The target was a DUF4240 domain-containing protein from a Planctomycetota bacterium, possibly just one domain of it. Its site was largely helical and acidic, with a few exposed hydrophobic side chains.

Target sequence: MTKDEFWALITLLDAQALDSEVEDGEADPVTEPLIKALASLPEQEITAFDDLMSEFLYDLDGEAWAQHAGVSGQFEDLFLYCRCVVVASGREAYAGVFSDPTAMPAGMEFERLLDVPALAWKRKTGQEYEHTPKYSLEMRANQENWSY

Starting binder: MSRKEAKKQGTERFIKIIDKIQEELDKFFAENPDLTLEQLEIVGLVSNGFIRRIKRVLNKAKKSKNPEKYLAELDDLNEKGIKQFAKNLKKIVQ

This is the structural model for those sequences.
């Protein structure tokens, strides 16, 4: 999977509904078109999507973005959820935030993105997803982007 | 392990973690009686973010063919996750 293909798949998210709520156990209408499209691809495309997603999230793991994420930048769960909004917002929004950290969507959260590869894998194979993504999602894992 | 047993064990672990979160919140509020409205809002955001992480792991444990992995993750949340949660509460007032 190329980066261009990754971003094309991201356009299947309903970007206008990222802040919507989904009841426990119900299908998520925001992620469902993306999950369905991934499940129609070969299995290796699902794991490649997950690796690219982890790379884009890892590249936003830095104090520059944390400092402009408001309260979200101070707490590991909230910072990850905020970075997920940037990825889910698409290629142009991501490039804008990457080049200008003041554009971080402070206070916004979209952690449902994190479940997409596993849900697509289950849909396609009926099996549990066991792939570990290429990049760590932990806060401060990208050590060169932090002075502390 | 059967799906019924996995749901039972997952729910038991979730309840224990929620009880520990409540214990940490009770302790935090007792130690900090004069929180601002902004600080109270942040307590809510931090707590809900952590609970949402725990719920995602619980849902995987209930649906997985191999729930033992996710039950072990809940055990880590009950120990290491709670310790980090307590540290995060302290950051709100520092």
């Amino acid at each position: 999977m190329t980066k261009d293909e990754f971003w094309a798949l991201i356009t299947l998210l309903d970007a206008q509904a990222l802040d919507s709520e989904v009841e426990d156990g119900e299908a998520d209408p925001v992620t469902e078109p993306l999950i369905k499209a991934l499940a129609s691809l070969p299995e290796q495309e699902i794991t490649a999507f997950d690796d690219l997603m982890s790379e884009f999230l890892y590249d936003l793991d830095g104090e520059a973005w944390a400092q402009h994420a408001g309260v979200s930048g101070q707490f590991e769960d909230l910072f990850l959820y905020c970075r997920c909004v940037v990825v889910a917002s698409g290629r142009e929004a991501y490039a804008g935030v990457f080049s200008d950290p003041t554009a971080m969507p402070a206070g916004m959260e979209f952690e449902r993105l994190l479940d997409v590869p596993a849900l697509a894998w289950k849909r396609k194979t009926g099996q549990e997803y066991e792939h570990t993504p290429k990049y760590s999602l932990e806060m401060r894992a990208n050590q060169e982007n932090w002075s502390y | 392990m059967s799906r019924k047993e996995a749901k039972k064990q997952g729910t038991e672990r979730f309840i224990k973690i929620i009880d520990k979160i409540q214990e940490e919140l009770d302790k935090f509020f007792a130690e900090n009686p004069d929180l601002t409205l902004e600080q109270l809002e942040i307590v809510g955001l931090v707590s809900n973010g952590f609970i949402r992480r725990i719920k995602r792991v619980l849902n995987k444990a209930k649906k997985s063919k191999n729930p033992e992995k996710y039950l072990a993750e809940l055990d880590d949340l009950n120990e290491k996750g709670i310790k980090q949660f307590a540290k995060n509460l302290k950051k709100i007032v520092q």

The site included the target's Val71, Phe75 and Tyr81, alongside acidic Glu76, Asp77, Glu109, Glu111 and Glu128. The binder met it mainly with its second and third helices. All structures were computed, and every outcome came from comparing predicted interfaces, with nothing measured.

## Step 1: binder positions 56 and 88

With p.Arg56Asn and p.Asn88Met, predicted affinity fell sharply. The binder's Arg56 had rested against target Glu111, while its Asn88 had touched Phe75 and hydrogen-bonded to Glu76. The variant could not be placed reliably, but lost charge at 56 or lost hydrogen bonding at 88 could explain the fall. The starting design remained the running best.

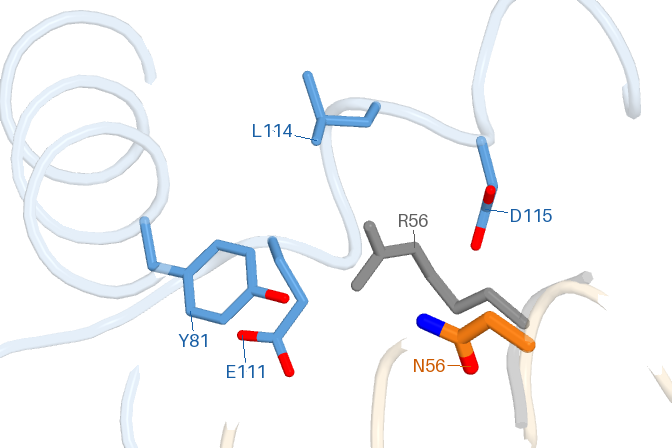
The p.Arg56Asn change, overlaid on the earlier pose near Tyr81, Glu111, Leu114 and Asp115, with the old side chain gray, the new one orange and target residues blue. The close-ups each come from a single predicted structure, whose polar contacts are dashed; a bond that most other predictions lack is treated as absent in the text.

## Step 2: binder positions 53 and 84

The pair p.Arg53Glu and p.Gln84Asn lowered predicted affinity greatly and was dropped. Arg53 had formed a salt bridge with target Asp77, and Gln84 had leaned on target Glu76. No dependable pose emerged. Glutamate probably replaced attraction with repulsion, although the shorter asparagine may also have mattered.

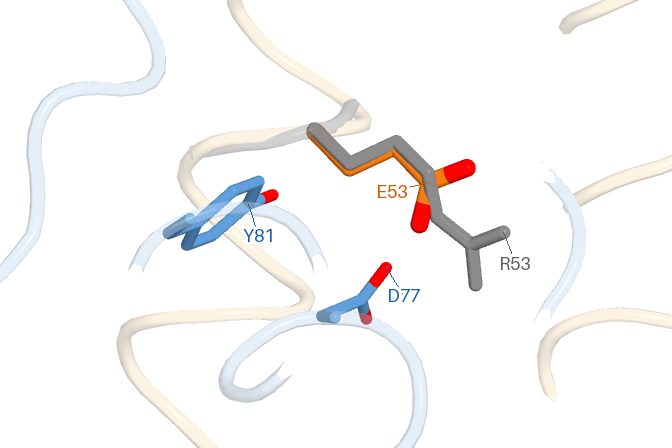
The p.Arg53Glu change, overlaid on the earlier pose beside target Asp77 and Tyr81.

## Step 3: binder positions 42 and 45

After p.Ile42Lys and p.Leu45Lys, predicted affinity fell a long way. Ile42 had covered target Val71 and Phe75; lysine kept only Val71. Lys45 pressed against target Val71 and Leu78, which leucine had merely grazed, and formed a salt bridge with Glu109. The binder's Arg52 gained contact with target Tyr81, but Gly49 lost its backbone hydrogen bond to that residue. The new salt bridge apparently could not repay those losses and the cost of putting charges against hydrophobic surface. Neither lysine was kept.

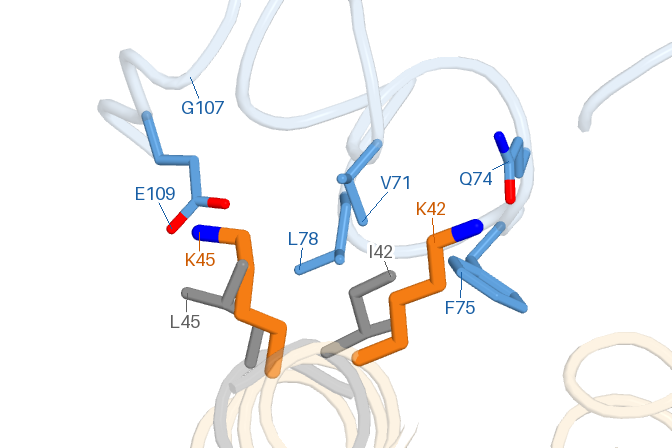
The p.Leu45Lys and p.Ile42Lys changes, with target Val71, Phe75, Leu78 and Glu109.

## Step 4: binder positions 46 and 70

Combining p.Val46Phe with p.Tyr70Arg brought a large fall in predicted affinity, and both were discarded. Val46 had sat against target Phe75, and Tyr70 had touched and hydrogen-bonded to target Glu128. The new placement was uncertain. Arginine should suit a glutamate, so crowding by the larger phenylalanine was one plausible cause.

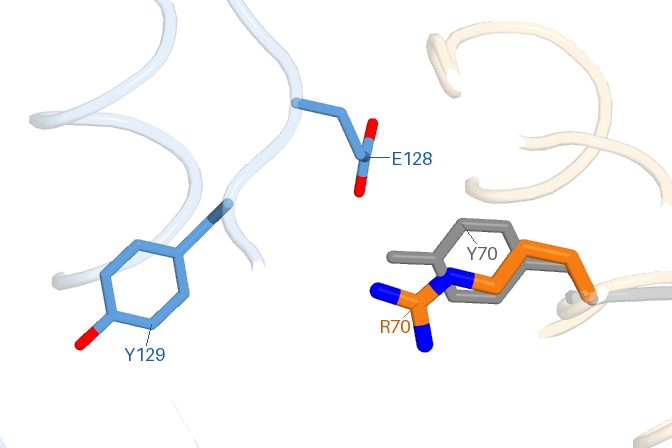
The p.Tyr70Arg change, overlaid on the earlier pose near target Glu128 and Tyr129.

## Step 5: binder positions 45 and 56

The changes p.Leu45Ile and p.Arg56Lys sent predicted affinity steeply down, leaving the running best in place. Leu45 had only brushed target Val71 and Leu78, while Arg56 had lain against Glu111. Both changes were conservative, yet no trustworthy pose remained. Arginine's broad tip may have offered more than charge, or isoleucine's branching may have suited the helix less well.

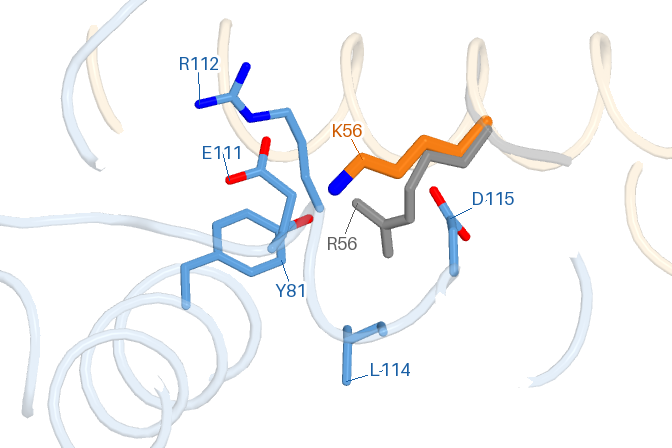
The p.Arg56Lys change, overlaid on the earlier pose near target Glu111, Leu114 and Asp115.

## Step 6: binder positions 52 and 65

With p.Arg52Met and p.Lys65Arg, predicted affinity held about level. Arg52's salt bridges to target Glu109 and Glu111 gave way to methionine resting on Glu111. Lys65 had hydrogen-bonded to the backbone of target Gly126, whereas Arg65 used its own backbone to bond to Glu130.

The binder also shifted. Its Phe50 backbone bonded to target Asp77, its Lys63 reached Glu128 and its Ser64 bonded to Glu130, while its Tyr70 left Glu128. Gains and losses may have cancelled, and the pair was not adopted.

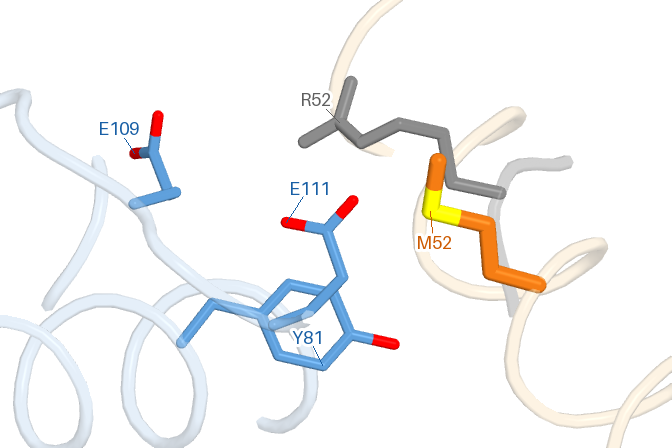
The p.Arg52Met change, with target Tyr81, Glu109 and Glu111.

## Step 7: binder positions 50 and 84

Next came p.Phe50Glu and p.Gln84His, and predicted affinity plunged. Phe50 had scarcely reached target Asp77, and Gln84 had touched Glu76. With no reliable pose, the cause stayed open, though another negative charge near these acids seemed unfavorable. Both changes were set aside.

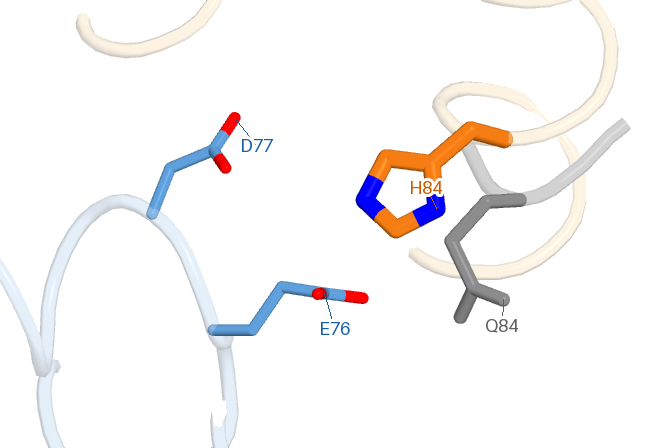
The p.Gln84His change, with target Glu76 and Asp77.

## Step 8: binder positions 53 and 65

Introducing p.Arg53Asn and p.Lys65Ile cut predicted affinity heavily, so neither was retained. Asparagine could not reproduce Arg53's salt bridge to target Asp77, and isoleucine's side chain could not donate Lys65's hydrogen bond to target Gly126. The resulting pose was uncertain, but the fall suggested that position 53 might need more than the absence of repulsion.

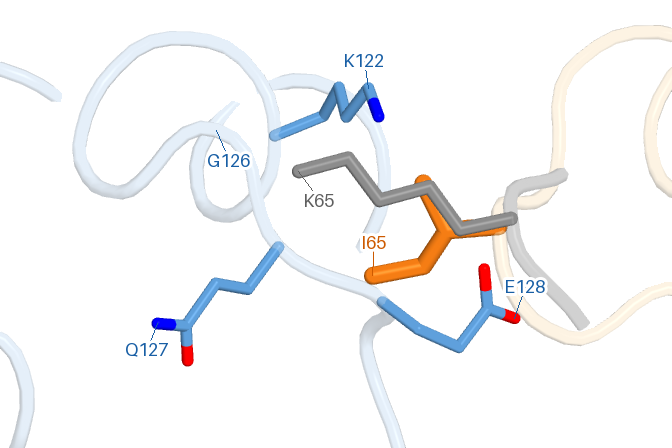
The p.Lys65Ile change, with target Lys122, Gly126, Gln127 and Glu128.

## Step 9: binder positions 49 and 53

For p.Gly49Lys with p.Arg53Leu, the fall in predicted affinity was large. Gly49's backbone had hydrogen-bonded to target Tyr81, a close approach that a long side chain might obstruct. Leucine meanwhile removed the charge that had paired with target Asp77. Either could explain why no convincing pose appeared, and the running best stood.

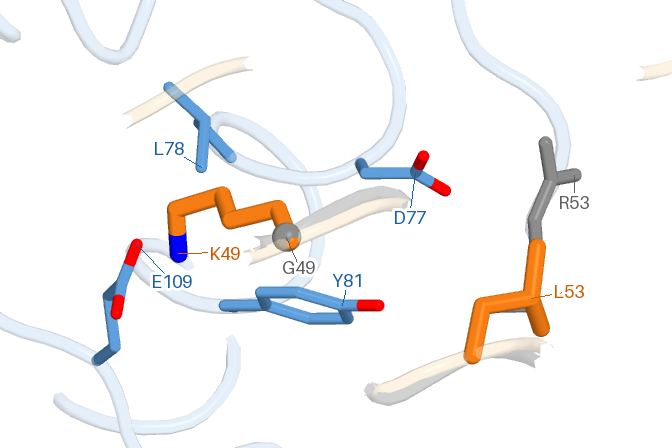
The p.Gly49Lys and p.Arg53Leu changes, overlaid on the earlier pose near target Asp77, Leu78, Tyr81 and Glu109.

## Step 10: binder positions 53 and 63

When p.Arg53Leu was paired with p.Lys63Glu, predicted affinity fell steeply, and the variant was dropped. Lys63 had made only glancing contact with target Gly25 and Lys122, so losing Arg53's bridge to Asp77 looked the likelier cause. The pose was unresolved, however, and added negative charge could have contributed.

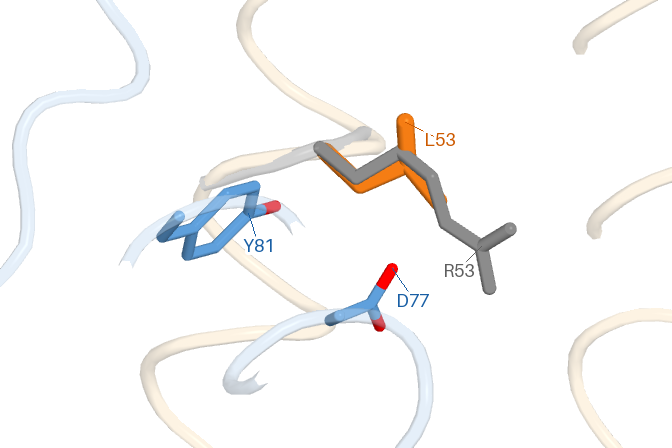
The p.Arg53Leu change, overlaid on the earlier pose beside target Asp77 and Tyr81.

## Step 11: binder positions 7 and 28

With p.Lys7Gln and p.Phe28Leu, predicted affinity rose, and this became the running best. Both positions lay in the first helix, without lasting target contact before or after. Elsewhere, the binder's Lys91 gained a hydrogen bond to the backbone of target Gln74, and its Tyr70 stopped resting on Glu128. The effect was presumably indirect, perhaps through the binder's own packing.

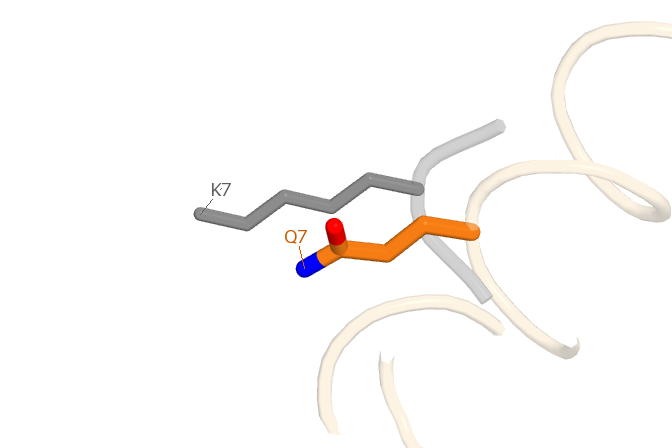
The p.Lys7Gln change, with no target residue close enough to draw.

## Step 12: binder positions 48 and 91

Adding p.Asn48Ser and p.Lys91Gln raised predicted affinity, and both were carried forward. Position 48 made no steady target contact in either form. Lys91 had bonded to the backbone of target Gln74; glutamine hydrogen-bonded to Gln74 and also lay against Phe75, where a neutral amide might sit comfortably. The binder's Arg52 gained contact with target Tyr81, while its Lys55 lost a salt bridge to Asp24 and its Gln84 left Glu76. Neither change could be credited alone.

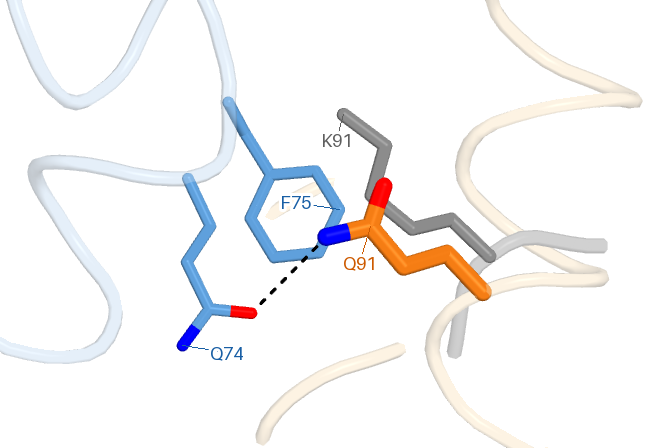
The p.Lys91Gln change, with target Gln74 and Phe75.

## Step 13: binder positions 73 and 91

The combination of p.Glu73Lys and p.Gln91Lys left predicted affinity essentially unchanged, and was not kept. Position 73 stayed clear of the target. The restored Lys91 bonded to the backbone of target Gln74 and preserved the contact with Phe75. Either long polar residue therefore seemed workable at 91, which cautioned against crediting glutamine for the previous rise.

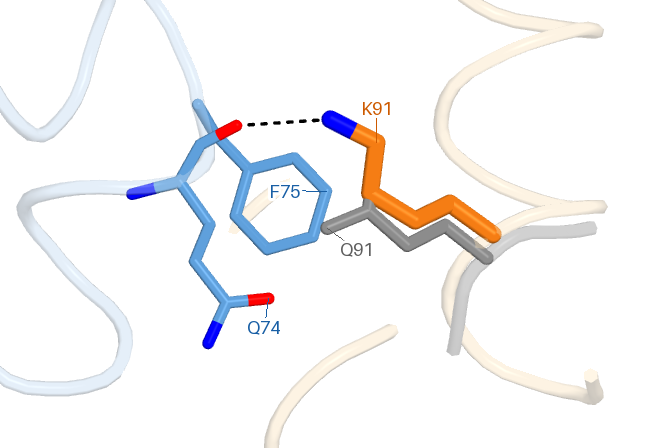
The p.Gln91Lys change, with target Gln74 and Phe75.

## Step 14: binder positions 49 and 56

Following p.Gly49His and p.Arg56Asn, predicted affinity dropped far below the running best. Gly49 had still bonded to target Tyr81, while Arg56 by then lay against Leu114 and formed a salt bridge with Asp115. No credible pose was found for the variant, which was discarded. Bulk at 49 and lost charge and reach at 56 were both plausible causes.

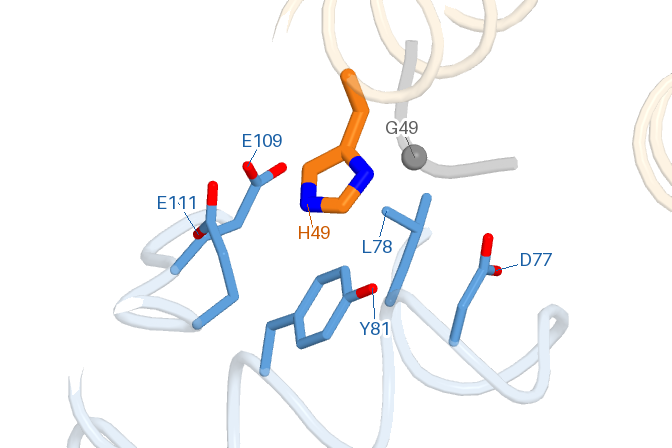
The p.Gly49His change, with target Asp77, Leu78, Tyr81, Glu109 and Glu111.

## Step 15: binder positions 45 and 52

Together, p.Leu45Glu and p.Arg52Phe produced a severe fall in predicted affinity and were dropped. Leu45 had lightly touched target Leu78. Arg52 had lain against Tyr81 and Glu111, with salt bridges to Glu109 and Glu111. The new pose was unreliable, but adding an acid while removing a base probably suited this acidic patch poorly.

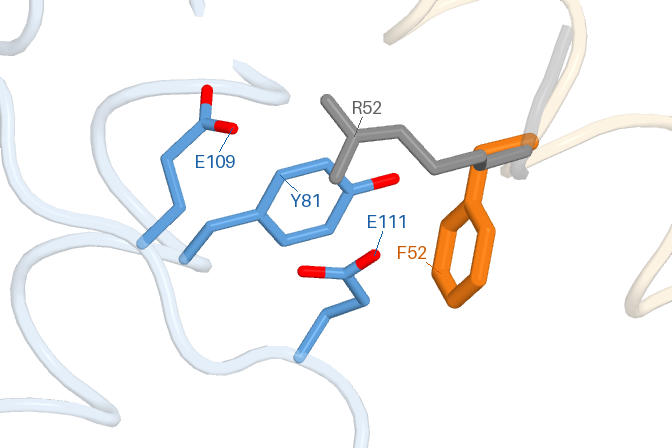
The p.Arg52Phe change, overlaid on the earlier pose near target Tyr81, Glu109 and Glu111.

## Step 16: binder positions 62 and 73

The changes p.Lys62Met and p.Glu73Ala lifted predicted affinity, giving a new running best. Neither position had persistent target contact before or after, so the contacts did not explain the rise. Methionine and alanine both suit helices, making an effect on the binder's fold conceivable.

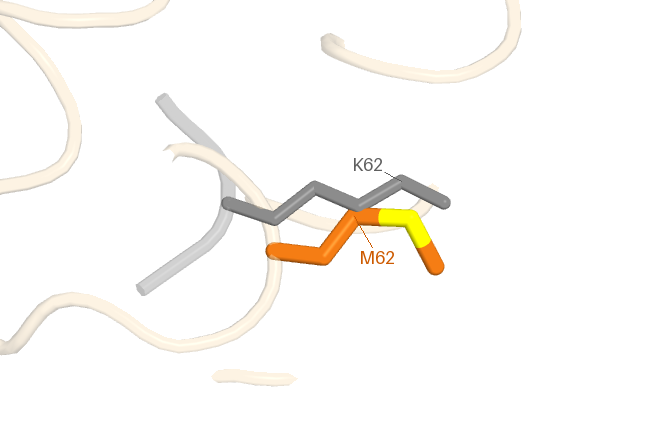
The p.Lys62Met change, with no target residue close enough to draw.

## Step 17: binder positions 52 and 91

With p.Arg52Leu and p.Gln91Leu, predicted affinity fell, and the running best was retained. Leu52 still touched target Glu111 but lost arginine's salt bridges and its contact with Tyr81. Leu91 rested on target Phe75 as glutamine had, and the binder's Leu45 settled against Leu78. The lost salt bridges were the likelier cause, though step 6 suggested that a shifted pose could compensate for them.

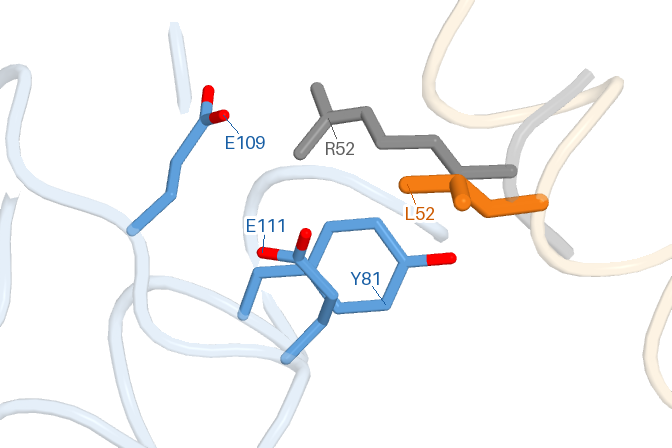
The p.Arg52Leu change, with target Tyr81, Glu109 and Glu111.

## Step 18: binder positions 53 and 63

Pairing p.Arg53Glu with p.Lys63Tyr drove predicted affinity sharply down, and neither was kept. By then Arg53 had salt bridges to target Glu76 and Asp77 and a backbone hydrogen bond to Tyr81, whereas Lys63 only skimmed Glu128. The variant had no dependable pose, with charge repulsion at 53 the most natural reading.

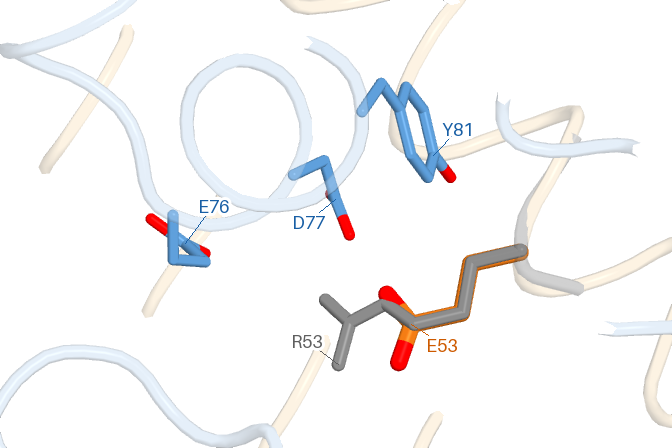
The p.Arg53Glu change, overlaid on the earlier pose near target Glu76, Asp77 and Tyr81.

## What the predictions favored

The best design came from step 16 and carried p.Lys7Gln, p.Phe28Leu, p.Asn48Ser, p.Lys62Met, p.Glu73Ala and p.Lys91Gln. Its interface was confidently modelled, and its predicted affinity stood far above the start.

Final binder: MSRKEAQKQGTERFIKIIDKIQEELDKLFAENPDLTLEQLEIVGLVSSGFIRRIKRVLNKAMKSKNPEKYLAALDDLNEKGIKQFAKNLKQIVQ

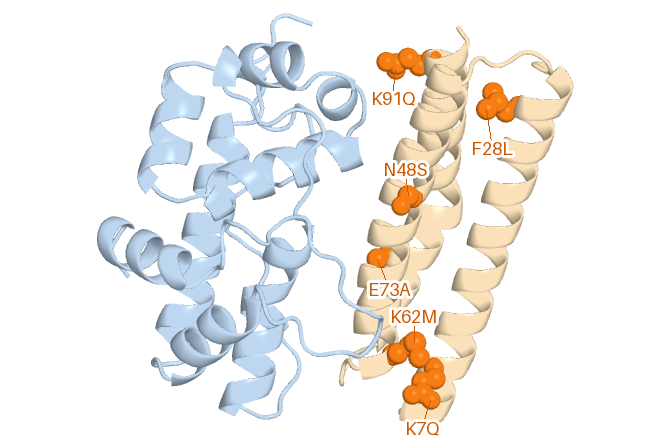
The whole final complex, with the target pale blue, the binder pale orange and side chains that differ from the start as orange spheres.

Because changes came in pairs, each position's role remained an inference. The rises came from keeping the central contacts while changing mostly residues outside the interface.

The predictions favored arginines at binder positions 52, 53 and 56, facing target Glu109 and Glu111, Glu76 and Asp77, and Asp115, respectively. Every variant lacking Arg53 or Arg56 fell sharply, while position 52 was somewhat more forgiving. They also favored covering target Phe75 with the aliphatic Ile42, Val46 and Ile92, flanked by Asn88 bonding to Glu76 and by glutamine or lysine at 91. Glycine at 49 allowed a close approach to target Tyr81, and Ser64 offered a polar contact to Glu130.

What the predictions disfavored was added acid facing this acidic site, charge at binder positions 42 and 45, and extra bulk at 46 or 49.